Mutations in a minibinder against a PTS EIIA type-2 domain-containing protein

The target is a PTS EIIA type-2 domain-containing protein from a Deltaproteobacteria bacterium.

Target sequence: MRSSLPKNRGTLFQDLETRLNAHLNTNAPLAALLEEREQLASTAVGQGMAIPHPQTSGMLGLSDSVVAIGLPETPVEFEATDGQLVIAVFVLLSADATHHLQLLAQLTRLLRNLELTGFLHTQPTPDALLNAFRKKLDSAAL

Starting binder sequence: MARLRLPTPDGRGEFEITAEDDPRRPRYVFISPGASGLSPRENAAYMVLLIREFLLEYARARQ

Here is the predicted structure of the unmutated complex.
């Protein structure tokens, strides 16, 4: 028996829709929106990272942008140019189309830096990620 | 579910970071504004800064 098989991207997007709608208290067709955008060109940025996002900002009616970081238990096929399966997704739901492009570009540059993202290949739990945010805030305090 | 509120560096707003830990589903961390007077532009800028600082801290911790 195989211990791990790649997860279908559609299944990941459906799970994202369920969780994001619950988190935002909305009923948006997010899985379809993410898949439609993905069909234009893969949002994978290499080294196992992807930045899924809807084609058009503001379609969800959000007043503020939201980022969801997903760490799927099994790697996901995103048809990345480097041929790698995706192990972390950074879903961008932007409220403002003008700033969406800049946010996407900056995050893409950040995630292509393997020295910064190598930790994610160990598949940390969300609690580990949350504790890292807390630790950074504590060390930045006076 | 674990939850953390982080003030922005300028103290004018805050972000809420929520982690889901259901072991039968892919794990997710949500970053969203909390109680905030920030514009969408300011929220986007601070989201990128938080993600960058987070990844830098993880890289340092792994070395």

All structures and binding outcomes described here are computed, and none has been measured.

Design 1, N43S+A59R, is predicted to perform better against the target than the starting binder. In the binder's helix, residue 43 trades a hydrogen bond with target Asp64 for one with His99. Ala59 has no stable contact, whereas the longer Arg59 lies against target Phe119 and hydrogen bonds to the Glu115 backbone. That reach may help, although neither mutation is tested alone. This design becomes the parent, the best so far and the basis for further mutations.

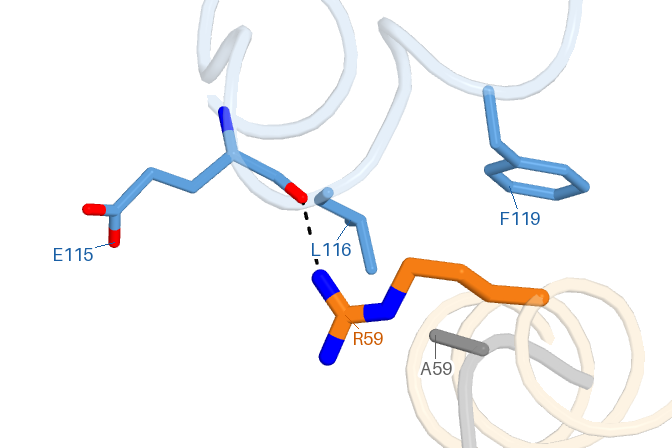
A59R near target Glu115, Leu116 and Phe119, with the earlier binder overlaid on the new pose, the old side chain gray, the new one orange and target residues blue. Dashes in these pictures mark polar contacts in a single prediction; a bond that most other predictions lack is treated as absent in the text.

Design 2 carries E20K+V29F and roughly matches the parent in predicted binding. Loop residue Glu20 only grazes target Arg19, and Lys20 finds no lasting partner. In the third strand, Phe29 keeps the valine's backbone pairing with target Ile69 and its contact with Leu129, and adds Pro126. The extra surface brings no net gain, and the parent stays.

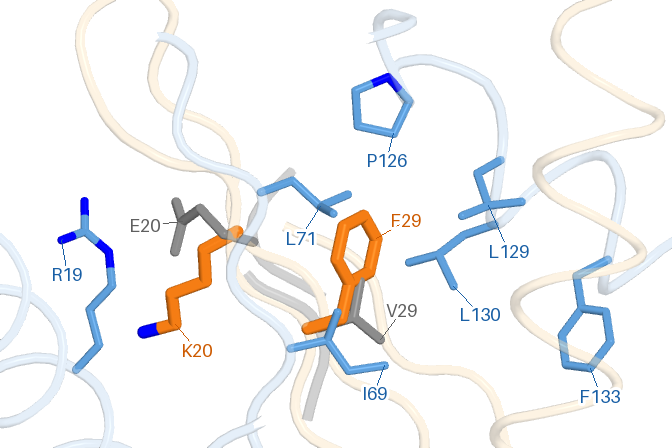
V29F and E20K with target Arg19, Ile69, Pro126 and Leu129.

With P33L+R41E+Y58L, design 3 is predicted to bind more tightly. In the helix, Glu41 stays against target Gln102, and the backbones of binder residues 41 and 45 gain hydrogen bonds to target Gln106. Leu58 gives up several tyrosine contacts, including a hydrogen bond to the target Thr125 backbone, but keeps Phe119, Pro124 and Ala128 and adds Ala132. Loop residue Leu33 makes only marginal contact. The helix may seat better, and all three mutations are carried forward.

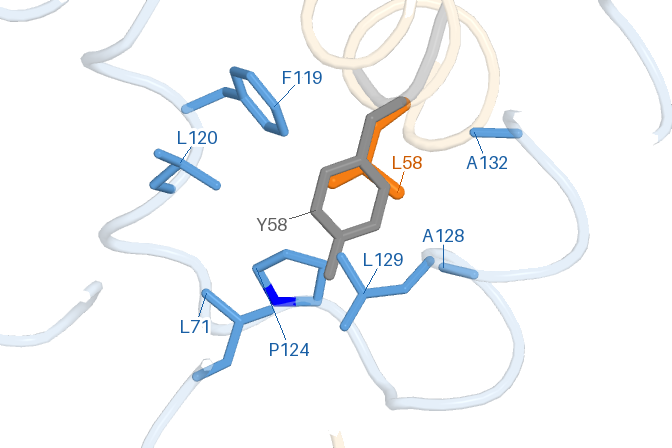
Y58L with target Phe119, Pro124, Ala128 and Ala132.

For design 4, L33V+V48I, the prediction is that binding is down. Residue 33 remains peripheral. Val48 in the helix touches target Gln106, Leu107 and Leu110, but Ile48 misses Leu110, and both backbone hydrogen bonds to Gln106 disappear. The larger side chain may unseat this part of the helix. Neither mutation is kept.

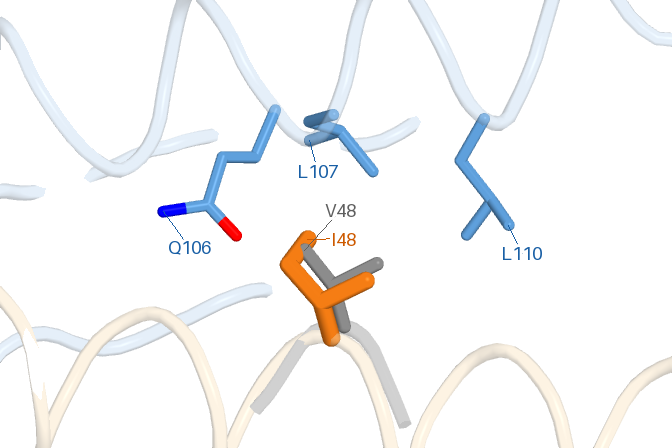
V48I with target Gln106, Leu107 and Leu110.

For the L55R variant, design 5, predicted affinity declines sharply. Leu55 in the helix rests against target Leu116. In a shifted pose, Arg55 instead hydrogen bonds to target Gln106 and lies by Leu110 and the like-charged Arg109. A hydrophobic site probably cannot accommodate the charge, and the parent is unchanged.

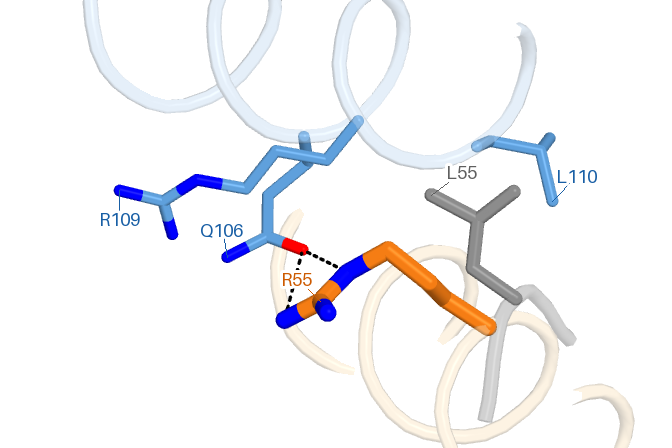
L55R near target Gln106, Arg109 and Leu110, with the earlier binder overlaid on the new pose.

Design 6, I31Q+A61R, is modelled as a stronger binder. Ile31 in the third strand pairs with the target Val67 backbone and touches Phe133, whereas Gln31 lies against Val66. The pose shifts, and binder Tyr28 replaces Val29 as the backbone partner of target Ile69, indicating a new strand register. Helix residue 61 gains a contact with target Ala132, and binder Ala2 reaches Pro126 and Asp127. The rearrangement may matter more than either side chain's own contacts. This is the new parent.

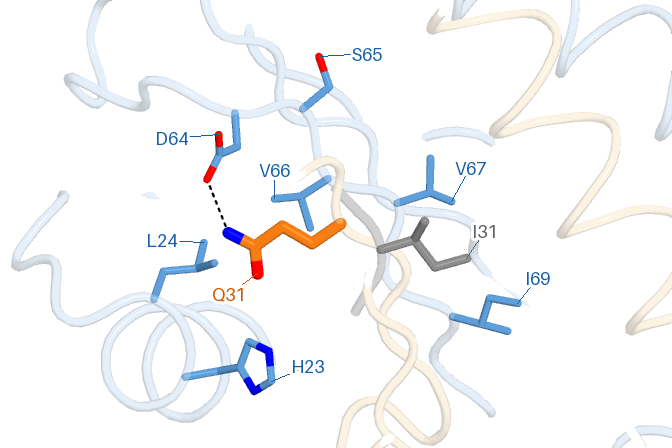
I31Q with target His23, Asp64, Val66 and Val67.

Against the target, design 7, L55R+R61K, is predicted to perform far worse than the parent. No reliable complex emerges, so new contacts cannot be assigned. In the parent, Leu55 sits among target Phe90, Leu114 and Leu116, and Arg61 touches Ala132. Given design 5, the charge at 55 is the likelier cause. Both mutations are dropped.

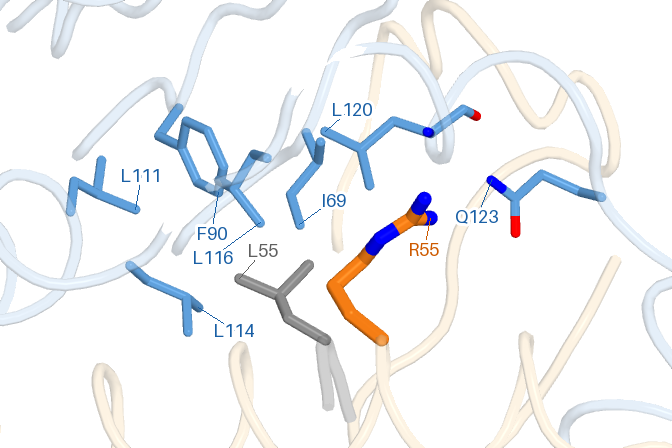
L55R overlaid on the parent's pose, near target Phe90, Leu114 and Leu116.

Design 8, carrying L49K+L55F, is about level with the parent in predicted binding. Helix residue 49 loses only a faint contact with target Leu142. Phe55 keeps target Leu116 and exchanges Phe90 and Leu114 for Ile69, Phe119 and Leu120. The site appears to accept a larger side chain that remains hydrophobic, but the parent is not displaced.

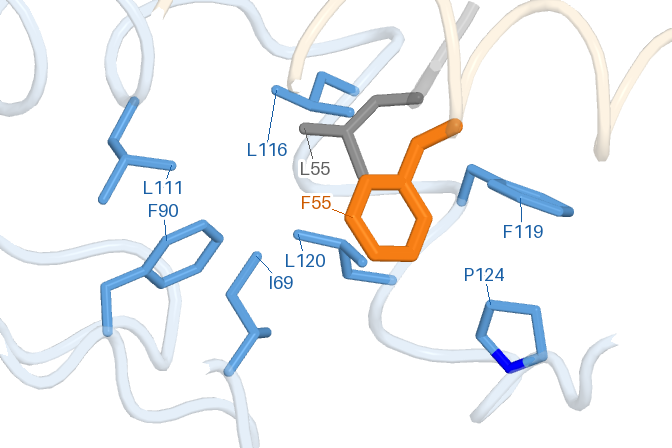
L55F with target Ile69, Phe90, Leu116, Phe119 and Leu120.

With L4K+E20R+L55R, design 9 is expected to bind far less tightly, and its placement on the target is uncertain. Leu4 in the first strand had rested against target Leu130 and Arg134, and Glu20 had brushed Arg19 and Pro126. All three mutations add positive charge, but L55R is damaging by itself, so little can be concluded about the others. None is kept.

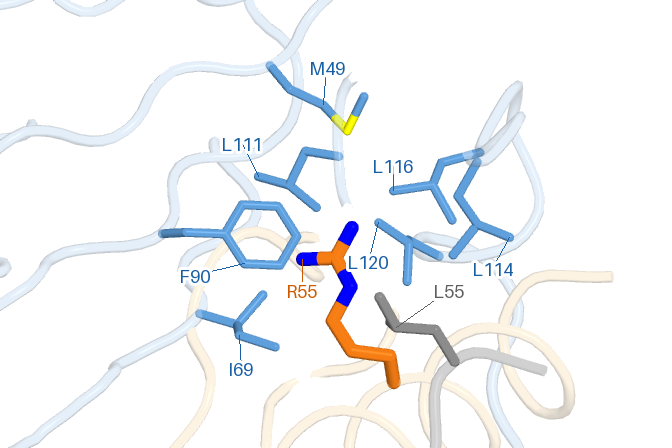
L55R overlaid on the parent's pose, among target Ile69, Phe90, Leu111 and Leu116.

The prediction for design 10, R3Y+P9V+Q31E, is that binding is steeply down, with no dependable pose. In the parent, first-strand Arg3 is marginal, loop residue Pro9 touches target Leu142, and Gln31 touches Val66. A glutamate at 31 might be repelled by nearby target Asp64, and losing the proline might loosen the loop, but these effects cannot be separated. The parent stays.

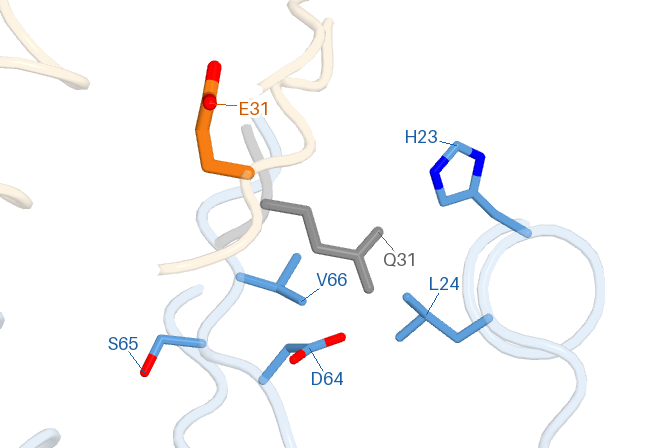
Q31E overlaid on the parent's pose, near target His23, Asp64 and Val66.

For design 11, L33A+E53D, computed affinity falls substantially. Residue 33 only skims target Asp64 in either form. Glu53 in the helix touches target Phe133 and forms a salt bridge and a hydrogen bond with Lys136, while Asp53 retains only Phe133. Aspartate has the same charge but is one carbon shorter, so lost reach is a plausible cause. The pair is discarded.

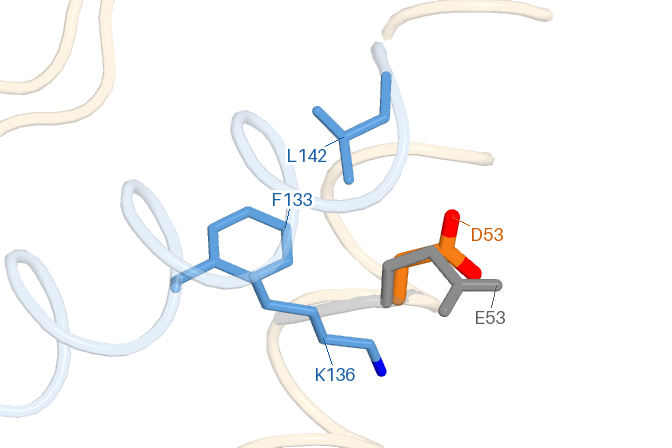
E53D with target Phe133, Lys136 and Leu142.

Design 12, E20D, is seemingly no different as a binder in the modelled complex. The shorter acid loses a slight contact with target Arg19 and remains at the fringe of Pro126. Together with design 2, this suggests that the loop position contributes little. The parent keeps Glu20.

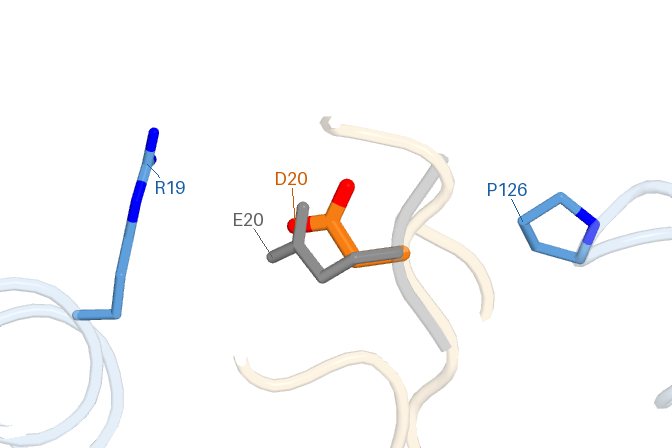
E20D with target Arg19 and Pro126.

Design 13, D21V+A44L, is predicted to perform much worse than the parent and cannot be placed with confidence. In the parent, loop residue Asp21 touches target Pro126, and Ala44 in the helix fits against Gln102 and Leu103. Leucine may be too bulky where the helix approaches so closely, though the loop mutation could also contribute. Neither is retained.

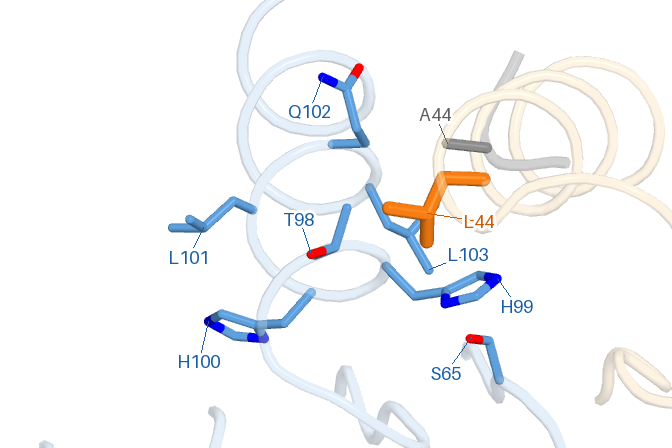
A44L overlaid on the parent's pose, near target His99, Gln102 and Leu103.

Design 14 carries V29Y+Q31I+E57D and underperforms the parent in predicted binding. The pose shifts back toward the original strand register: residue 29 leaves target His23 to pair with Ile69, and Ile31 again pairs with Val67. Binder Ala2 loses target Pro126 and Asp127, and in the helix Asp57 loses the glutamate's contact with Lys136. The result is consistent with a preference for the parent's register, and the parent stays.

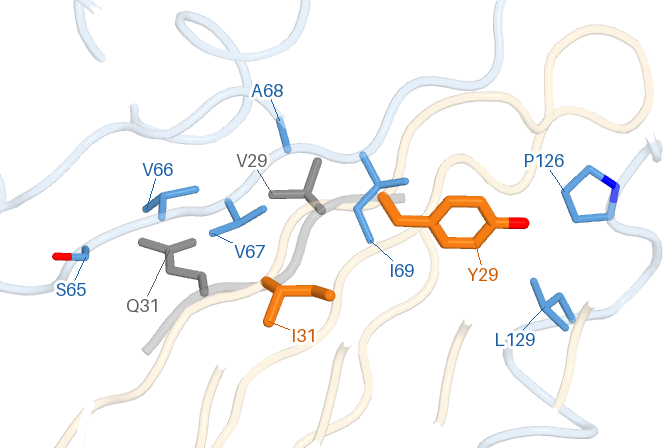
V29Y and Q31I with target Val67, Ile69, Pro126 and Leu129.

With P40N+F54W, design 15 is predicted to bind less tightly. Near the start of the helix, Asn40 keeps target Thr98 and His99 and adds a hydrogen bond to Asp96. Trp54 keeps target Leu129 and Phe133 but trades Leu130 for Ile69. These contacts do not clearly explain the decline, and the mutations are not carried forward.

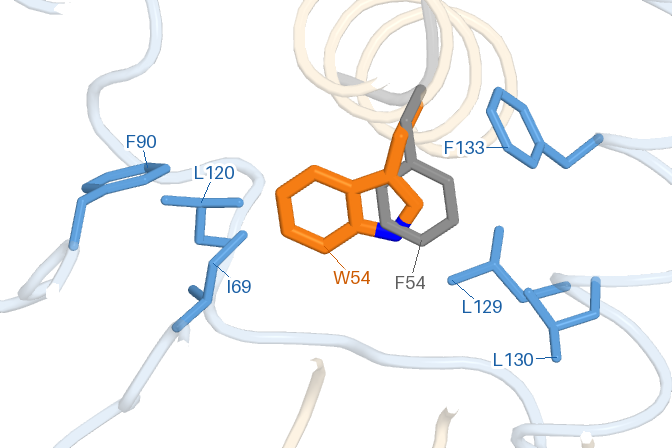
F54W with target Ile69, Leu129, Leu130 and Phe133.

For design 16, E57K+L58I+R59L, the computed call is a large drop in binding. In the helix, Lys57 loses the glutamate's contact with target Lys136, whose charge it now shares. Ile58 touches target Ala132 in place of Phe119, Gln123 and Leu129, while Leu59 stays against Phe119. Charge repulsion and a poorer fit of the branched isoleucine may both contribute. The parent is unchanged.

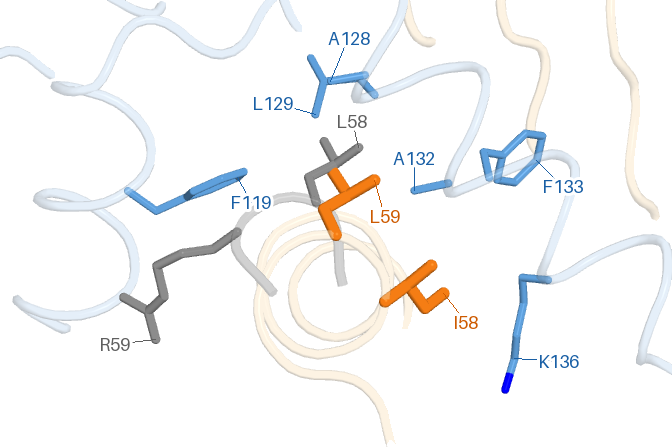
L58I and R59L near target Phe119, Leu129, Ala132 and Lys136, with the earlier binder overlaid on the new pose.

For the Y28Q variant, design 17, predicted affinity declines markedly. Tyr28 in the third strand pairs with the target Ile69 backbone, lies against Ile69 and Leu129, and hydrogen bonds to Gln123. Gln28 instead faces target Asp15 and Arg19, and binder Val29 takes over the Ile69 pairing. The aromatic ring probably anchors the parent's register, and Tyr28 is retained.

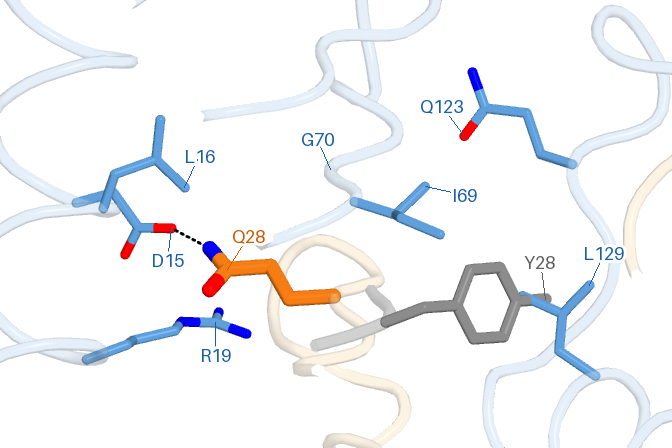
Y28Q with target Asp15, Arg19, Ile69, Gln123 and Leu129.

Design 18, R27L, is seemingly a stronger binder in the modelled complex. Arg27 in the third strand has a backbone hydrogen bond with target Ile69 and touches Leu71. Leu27 lies along target Arg19, and binder Arg25 gains a salt bridge with Asp15 and a backbone hydrogen bond to Arg19. Removing a positive charge may let this segment settle beside the target's arginine. This design becomes the parent.

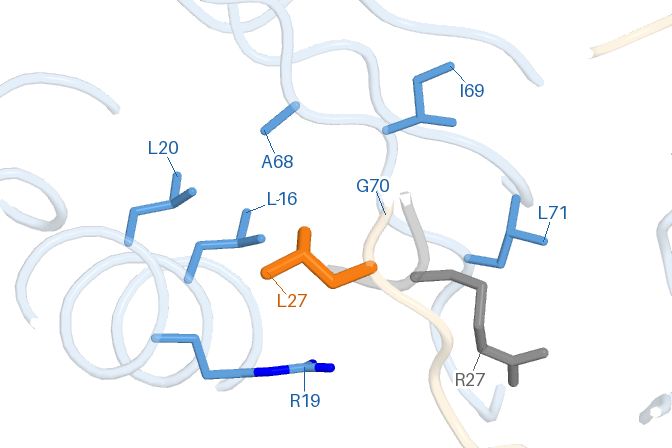
R27L with target Leu16, Arg19, Ile69 and Leu71.

Design 19, L27R+L33V, is predicted to perform worse against the target than the parent. Arg27 returns to target Ile69 and Leu71 and adds a hydrogen bond to the Pro124 backbone, but binder Arg25 loses its salt bridge with Asp15. Residue 33 remains marginal. The reversal agrees with design 18 in favoring leucine at 27, and the parent stays.

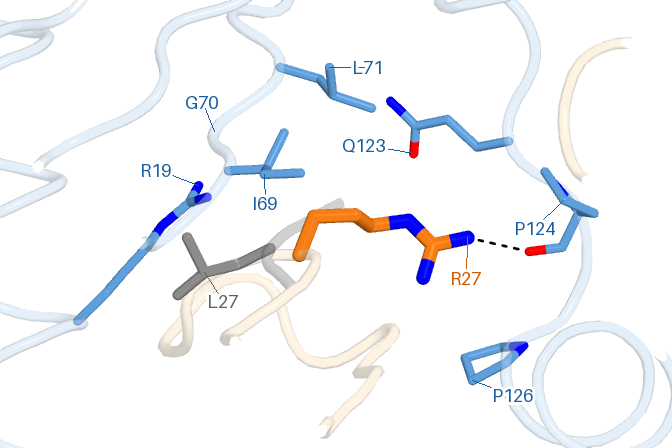
L27R with target Arg19, Ile69, Leu71 and Pro124.

The best design overall is design 18, which carries R27L+I31Q+P33L+R41E+N43S+Y58L+A59R+A61R. It has a confidently modelled interface and is predicted to bind far better than the starting binder.

Final binder sequence: MARLRLPTPDGRGEFEITAEDDPRRPLYVFQSLGASGLSPEESAAYMVLLIREFLLELRRRRQ

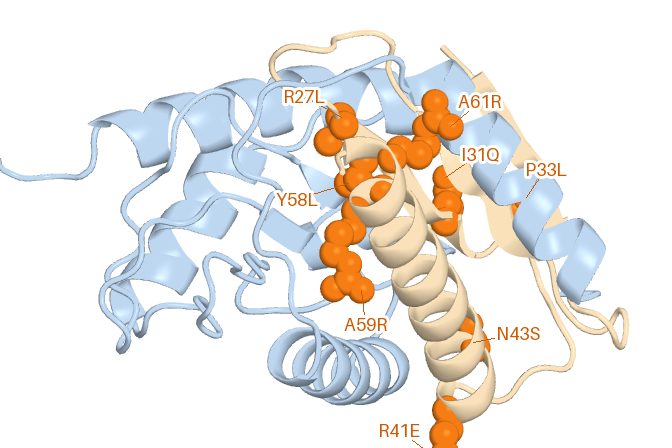
The final complex, with the target pale blue, the binder pale orange and side chains that differ from the start shown as orange spheres.

The predictions favor a binder that pairs a strand with the target's Ser65 to Ile69 strand and lays a helix across the neighboring hydrophobic surface. On the binder's strand, they favor aromatic Tyr28 against target Ile69 and Leu129, and uncharged Leu27 beside target Arg19. Polar Gln31 accompanies the preferred register, although its effect is never isolated.

On the binder's helix, the clearest preference is for a hydrophobic residue at 55, leucine or phenylalanine, near target Leu116. Evidence from combined mutations also favors small Ala44, compact Val48, Phe54 and Leu58 against target Leu129, and Glu53, which is long enough to reach target Lys136. Arg59 adds a hydrogen bond to the target Glu115 backbone, while binder positions 20 and 49 appear tolerant. The main things to avoid are arginine at 55, glutamine in place of the ring at 28, and arginine at 27. With less certainty, the predictions also disfavor added bulk at 44, 48 or 54, a shorter acid at 53 or 57, an acid at 31 and a positive charge at 57.